# Shaping a helical minibinder against MsrA

We begin with a 66-residue minibinder whose two helices lie against peptide methionine sulfoxide reductase MsrA from Eubacteriales.

Target sequence: MKTIYLAGGCFWGLQKFFDQFEGIISTESGYANGPTENPSYDEVCLSSGHAEAVRIVYDENQISLRQILRFFFMVIDPFSVNRQGNDMGIQYRTGIYYSEEDQLRDIMAVYRFEEEKQGQKLAVEVKPYENFYPAEEYHQKYLDKYPMGYCHIPRGMMMLPEEYKAETKEELISRIGELAYEVTQNGATE

Starting design: MSERQREQLEELINQYEQIQRQFRLFKKHAEKGADPEDLRFELIKITMQLKNLRIDVKELLKELKQ

Modelled complex:
């Protein structure tokens, strides 16, 4: 099991989106990488400095981190600074917060591909996870409890297409080779 | 058309233009021999964008009936 923290705007929609994936074992909405401890929702909205984020526990034998990140980039605006849709504020900044250094290889492979594809630098921060505080129970699985609730992700982008097929970490390595997998991060820095 | 409906139409136009750009990027990457899995994911994204455009067009259609 591995853990990754994704900040992509309002965590209600982001949590709902990732809950549908086979191989994602659990998700939790919360506040990440801020300067204070145990912030409340109200404190975060008053610019405590935390990002709204979803903690994702995944099984890399069922879904690779690269697959998770490809879908993350599909449902966020990677150029927006401190904003997603109509949600404005530092808490709505975008970020990928890794818990293990070996995740950085996969993060940068996807990140650099997105930058090359778009021809523009992304505003998504890539940092180690520093802290994460679970949001109040009211916020957990919010769109399961209130399906008509606010979501910044468009409805057509919320559902996986029938053509989707998960790729495990083992399948990725078999497809591209162990050496190519290990050197992908060095290419991303240039 | 109401102001809200005009904003909906502008958003539809923006979505359509983004889909066109994604197809052009796909073509460019395919010509350069990009990884087939990356190409597949580019088409997956376009599929999701087309689905969303259809939903939003249907919403504007319903509003014009009123």
């Amino acid at each position: 099991m591995k853990t990754i923290y994704l900040a992509g705007g309002c965590f209600w929609g982001l949590q709902k989106f990732f809950d549908q994936f086979e191989g994602i074992i659990s998700t939790e909405s919360g506040y990440a990488n801020g300067p204070t401890e145990n912030p409340s929702y109200d404190e975060v909205c008053l610019s405590s400095g935390h990002a709204e984020a979803v903690r994702i526990v995944y099984d890399e034998n069922q879904i690779s981190l690269r697959q998770i990140l490809r879908f993350f980039f599909m449902v966020i605006d990677p150029f927006s600074v401190n904003r997603q849709g109509n949600d404005m504020g530092i808490q709505y900044r975008t970020g990928i917060y890794y818990s293990e250094e070996d995740q950085l290889r996969d993060i940068m492979a996807v990140y650099r591909f997105e930058e090359e594809k778009q021809g523009q630098k992304l505003a998504v921060e890539v940092k180690p996870y520093e802290n994460f505080y679970p949001a109040e129970e009211y916020h957990q699985k919010y769109l399961d409890k209130y399906p008509m609730g606010y979501c910044h992700i468009p409805r057509g982008m919320m559902m996986l297409p029938e053509e989707y097929k998960a790729e495990t970490k083992e399948e990725l390595i078999s497809r591209i080779g162990e050496l190519a997998y290990e050197v992908t991060q060095n290419g991303a820095t240039e | 058309m109401s102001e809200r409906q005009r904003e909906q139409l502008e958003e539809l136009i923006n979505q359509y233009e983004q889909i066109q750009r994604q197809f052009r990027l796909f073509k460019k990457h395919a010509e350069k021999g990009a990884d087939p899995e990356d190409l597949r994911f580019e088409l997956i994204k376009i599929t999701m964008q087309l689905k969303n455009l259809r939903i939003d067009v249907k919403e504007l259609l319903k509003e014009l009936k009123q």

The binder's second helix makes most of the contact. Its F41, I44 and M48 cover a largely nonpolar patch formed by the target's F71, M74, M157, P161 and Y164, while its D38 forms a salt bridge with target R70. From the first helix, L25 and H29 lean on target K117. Nothing here is measured: all structures and binding effects are computational predictions.

## 1. K45P

We annotate K45P as strongly affinity-reducing in the prediction. The binder's K45 lies against target M74, midway along the second helix, and with proline there the binder cannot be placed reliably. Proline has no backbone amide hydrogen to donate, so it probably disrupts the helix. We keep the starting sequence as our working design.

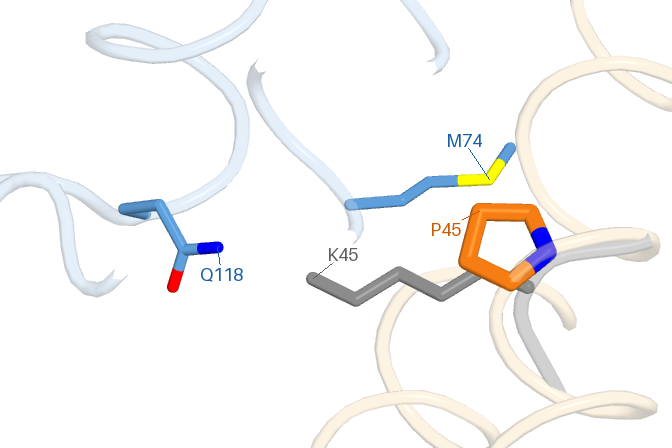
K45P laid onto the earlier pose, with the old side chain gray, the new one orange, and target M74 and Q118 blue. Dashes in these pictures mark polar contacts in a single prediction; the description keeps to bonds found in a majority of the models.

## 2. H29F

For H29F, predicted affinity is improved. Histidine on the first helix touches only target K117, whereas phenylalanine also reaches F113 and E116. A nonpolar ring plausibly suits that aromatic neighbor and the carbon stems of the charged residues. Binder K32 and E42 also gain salt bridges to target E116 and K117, respectively, while binder D35 loses its bridge to R175. We carry H29F forward.

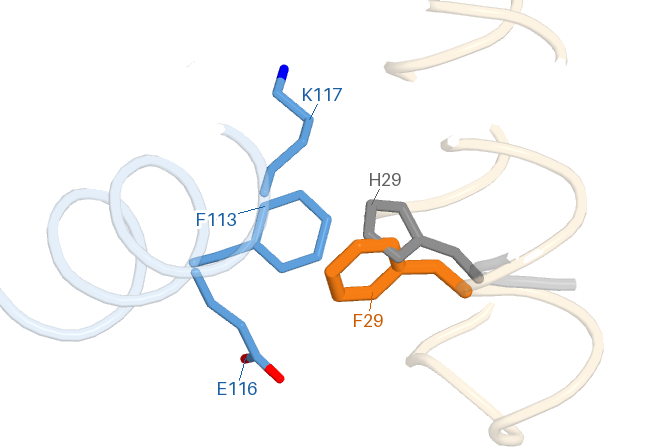
H29F beside target F113, E116 and K117.

## 3. L25F

L25F weakens predicted binding. We are one turn along the same helix, and both leucine and phenylalanine rest on target K117. The ring finds no new partner, though the contacts do not explain why it does worse.

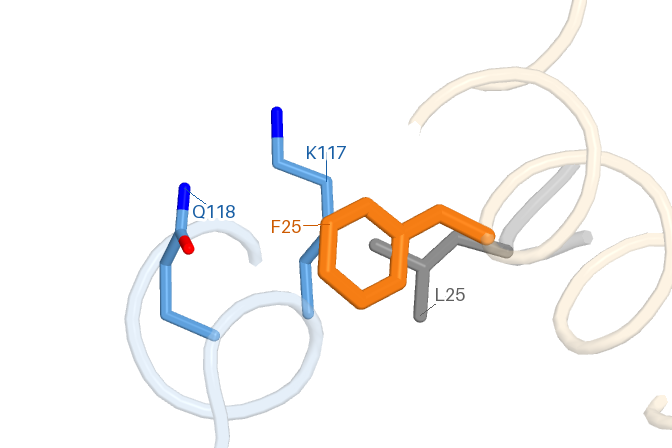
L25F with target K117 and Q118.

## 4. E42Y

If we introduce E42Y, binding is expected to weaken. In the working design, this second-helix glutamate lies along target K117 and pairs with its charge. Tyrosine still touches K117 and adds target F113, but the extra packing apparently cannot repay the lost salt bridge.

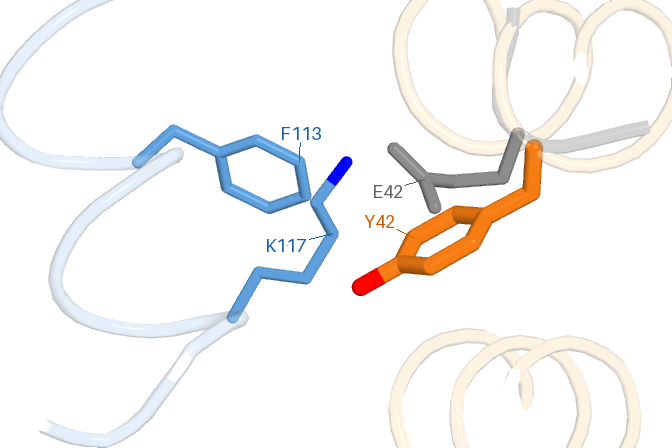
E42Y next to target F113 and K117.

## 5. D38Q

In the D38Q variant, modelled binding is weaker than in the working design. Glutamine stays against target F113, but the salt bridge to target R70 becomes a hydrogen bond with some packing. Although binder E37 now pairs with R70, binder F41 loses target Q67, and binder I44 loses F71 and M74. Both the missing charge and the looser packing may contribute.

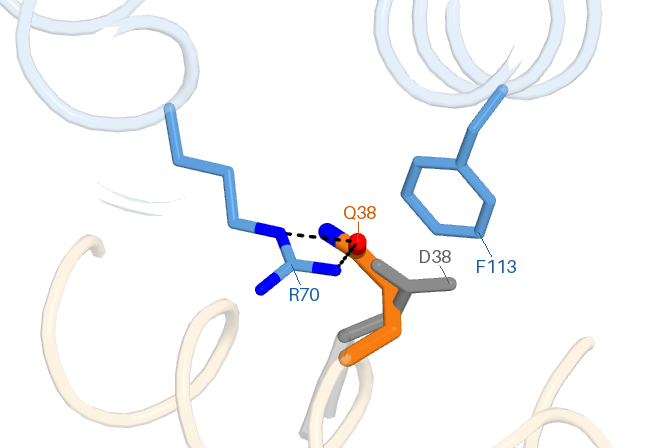
D38Q with target R70 and F113.

## 6. R40P/E42L/K45Y/M48Q

Set against the working design, R40P/E42L/K45Y/M48Q is a far weaker predicted binder. No dependable pose emerges. The substitutions remove the charges that pair binder R40 with target E167 and E171, and binder E42 with K117. They also alter positions 45 and 48, which both touch target M74. Proline in the helix is a likely culprit, but we cannot separate the effects.

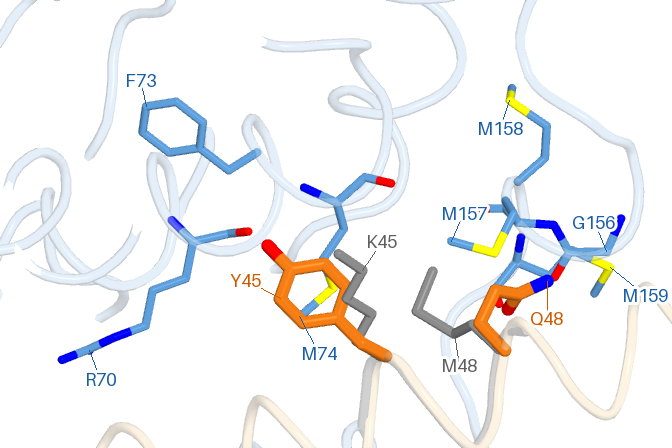
M48Q and K45Y laid onto the earlier pose, near target M74 and M157.

## 7. E42D/I44V/K51P/I55M

The prediction marks E42D/I44V/K51P/I55M as sharply affinity-reducing, and leaves the binder's placement uncertain. Side chains shorten at binder position 42, facing target K117, and at 44, over the nonpolar patch. Binder K51 and I55 only graze the target near G156, yet a proline could damage the helix even where the side chain does little.

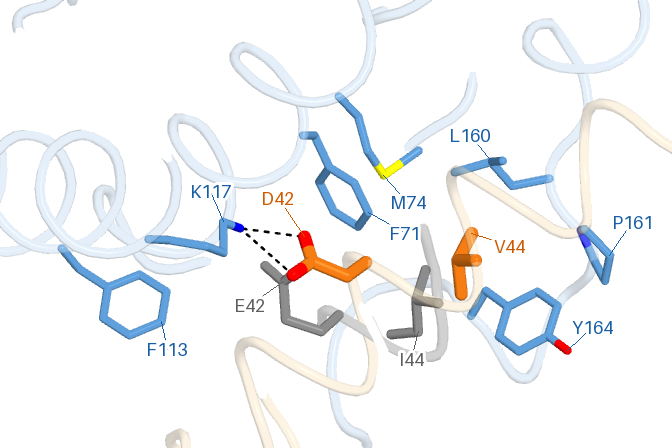
I44V and E42D with target F71, K117, P161 and Y164.

## 8. E37Q/E42T/K51G/I55Y

For E37Q/E42T/K51G/I55Y, computed affinity is severely compromised. Neutralizing binder E37 could ease repulsion from target E171, but threonine at 42 cannot form the salt bridge to K117. Glycine at 51 may loosen the helix, and tyrosine at 55 adds bulk near target R155. Without a trustworthy pose, these remain possibilities.

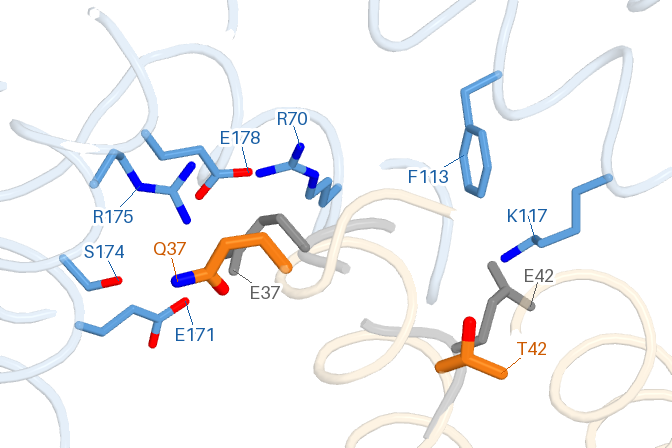
E37Q and E42T with target R70, K117 and E171.

## 9. D38E

D38E is predicted to weaken binding. Notice that glutamate keeps both the salt bridge to target R70 and the contact with F113, so the contacts offer no explanation. Perhaps the shorter aspartate simply fits this gap better.

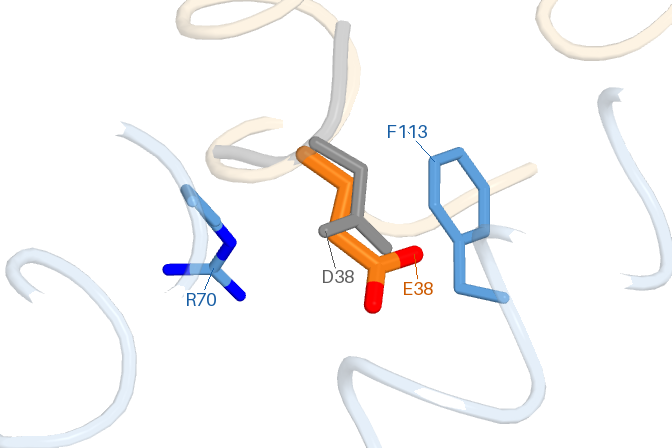
D38E beside target R70 and F113.

## 10. Q22W/K51D/N52F/D56W

If we introduce Q22W/K51D/N52F/D56W, predicted binding falls steeply. Neither tryptophan settles on the target, and binder D51 only brushes target Y164. Phenylalanine at 52 lies against target P154, G156 and M157 but gives up asparagine's hydrogen bond to the G156 backbone.

The center shifts too: binder I44 loses target F71 and P161, and binder M48 exchanges P161 for L160 and Y164. That rearrangement may be costly, though we cannot assign it to one substitution.

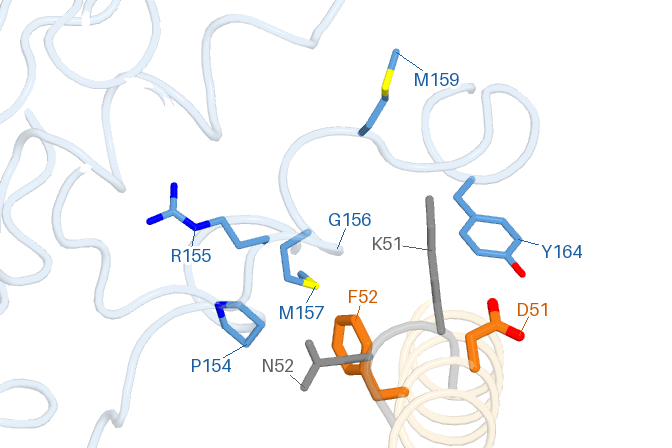
N52F and K51D with target P154, G156, M157 and Y164.

## 11. I44L

In the I44L variant, modelled binding is about as strong as in the working design. Isoleucine touches target F71, M74, P161 and Y164, while leucine retains only Y164. The contacts do not tell us why this costs so little. With no gain, we keep isoleucine.

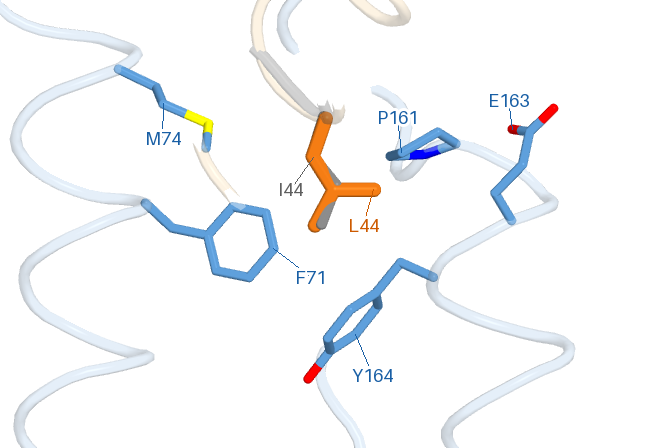
I44L among target F71, M74, P161 and Y164.

## 12. F29W/R40Q/F41D/I55D

Compared with the working design, F29W/R40Q/F41D/I55D is predicted to be a much weaker binder, with no convincing bound arrangement. Binder F41 normally nestles among target Q67, R70, F71, M74 and Y164, and burying aspartate there is probably expensive. But the design also enlarges the ring at 29, removes R40's positive charge and adds an acid at 55, so the blame may be shared.

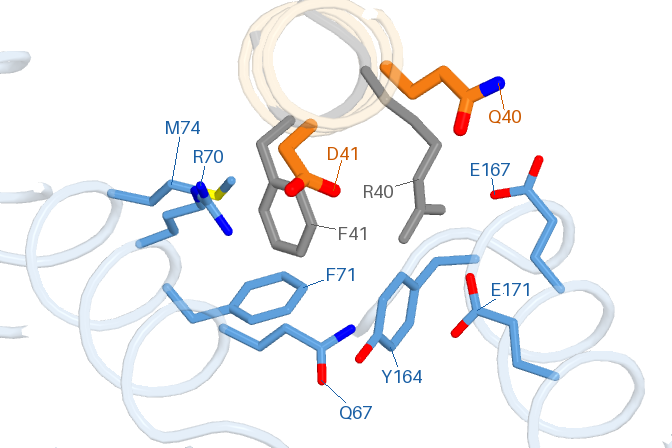
F41D and R40Q laid onto the earlier pose, with target F71, M74, E167 and E171.

## 13. D38Y

We annotate D38Y as greatly reducing predicted affinity. A bulky neutral ring replaces the small acid between target R70 and F113, and the binder no longer finds a clear seat. Taken with glutamine and glutamate, this suggests that position 38 needs both negative charge and a short side chain.

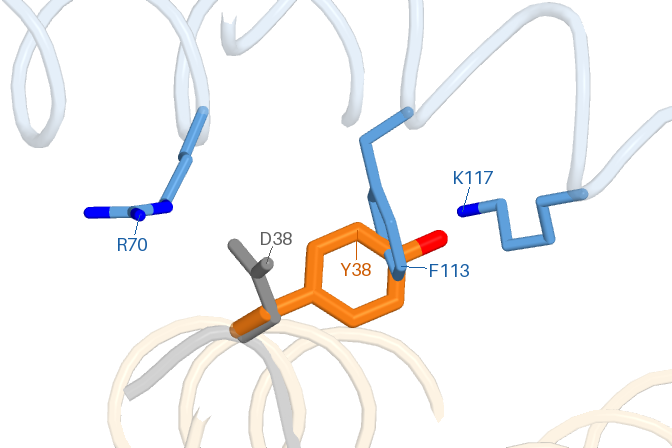
D38Y laid onto the earlier pose, beside target R70, F113 and K117.

## 14. K45H

For K45H, computed affinity is improved. The binder's lysine touches target M74 but sits close to the like charge of target K117. Histidine, usually neutral, keeps the M74 contact and plausibly relieves that repulsion. Nearby, binder M48 gains target F17 while binder I44 loses M74. K45H joins H29F in the working design.

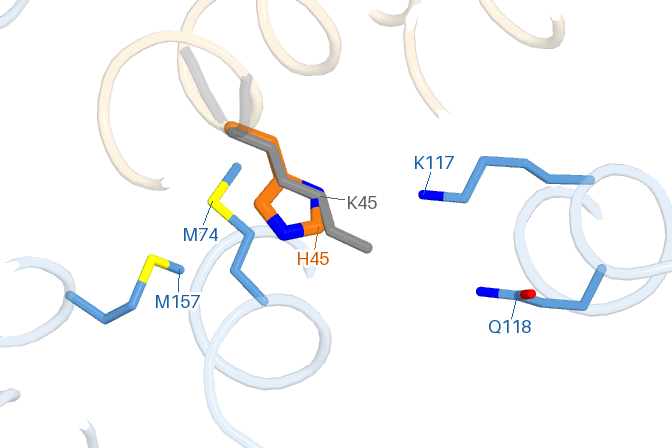
K45H with target M74, K117 and M157.

## 15. F41W/E42Q/I44V/E59L

F41W/E42Q/I44V/E59L greatly weakens predicted binding. Tryptophan keeps phenylalanine's partners and adds target Y164, but valine at 44 loses P161 and Y164. Glutamine at 42 gives up the salt bridge to target K117, position 59 loses its faint contact with R155, and binder R40 loses its bridge to E167. Together, these losses seem to outweigh anything the larger ring offers.

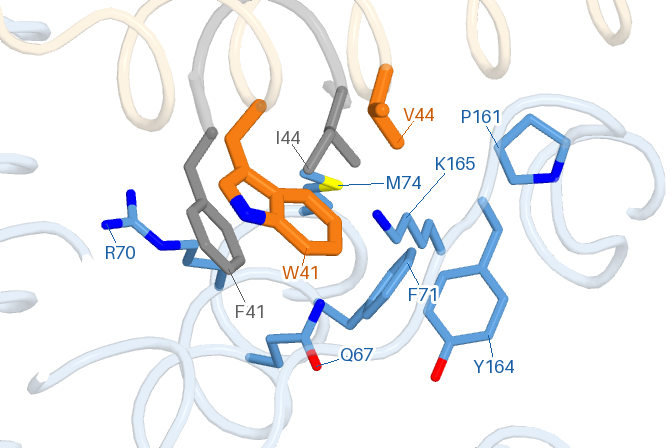
F41W and I44V among target F71, M74, P161 and Y164.

## 16. K32R/R40Y/F41Y/K51R

If we introduce K32R/R40Y/F41Y/K51R, binding is expected to improve. Binder position 40 trades its salt bridges to target E167 and E171 for tyrosine packing against Y164, K169, L172, I173 and I176, a largely nonpolar surface suited to a ring. Binder Y41 stays on the central patch and hydrogen bonds to target Q67. Binder R51 hydrogen bonds to the backbone of target G156 and M159, residues that lysine only skims.

Binder R32 lets go of target E116, but binder A30, E31 and P36 now meet target A180, V183 and G177, respectively. The broader interface probably explains the gain, although no single substitution can claim it. We carry all four forward.

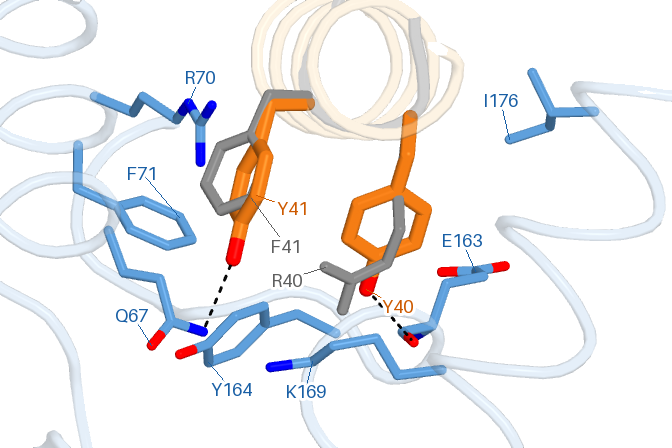
F41Y and R40Y, with the old binder laid onto the new pose, near target Q67, Y164, K169 and I176.

## 17. A30S/Y40F/I44L/I55V

In the A30S/Y40F/I44L/I55V variant, predicted binding is weaker than in the working design. Binder F40 leaves tyrosine's packing site and merely grazes target E163. Serine at 30 loses target A180, leucine at 44 loses F71 and Y164, and valine at 55 loses R155. Binder E31, L39 and Y41 also lose target V183, I176 and Y164, respectively. The tyrosine hydroxyl may matter, but this design does not isolate it, and we keep none of these substitutions.

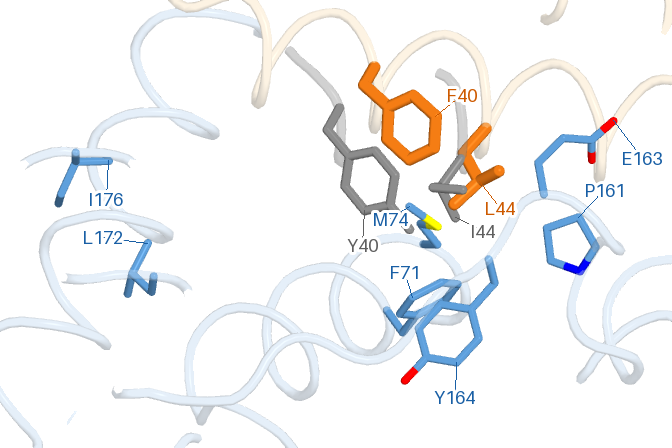
I44L and Y40F with target P161, E163, Y164 and I176.

## What this target wants

Our best design is H29F/K32R/R40Y/F41Y/K45H/K51R, from design 16. It is predicted to bind far better than the start, with a confidently modelled interface.

Final sequence: MSERQREQLEELINQYEQIQRQFRLFKKFAERGADPEDLYYELIHITMQLRNLRIDVKELLKELKQ

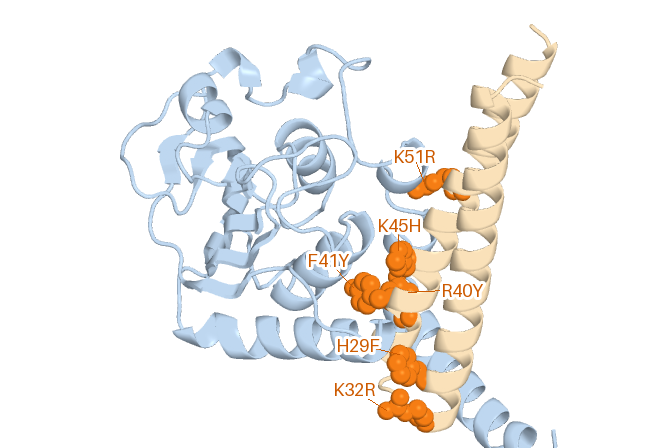
The final complex, with the target pale blue, the binder pale orange, and side chains that differ from the start as orange spheres.

The predictions favor an intact second helix with an aromatic residue at binder position 41 and nonpolar side chains at 44 and 48, covering the target's patch around F71, M74 and P161. Beside it, they favor a short aspartate at 38 for target R70. Around target K117, they favor phenylalanine at 29, glutamate at 42, leucine over phenylalanine at 25, and histidine over lysine at 45.

As part of a group, they also favor tyrosines at 40 and 41 and arginine at 51, which joins binder N52 in hydrogen bonding to the target backbone. They argue against proline in the second helix, a longer or neutral residue at 38, and losing the charge at 42. With less certainty, since these come only in combinations, they also discourage glycine at 51, aspartate at 41 and valine at 44.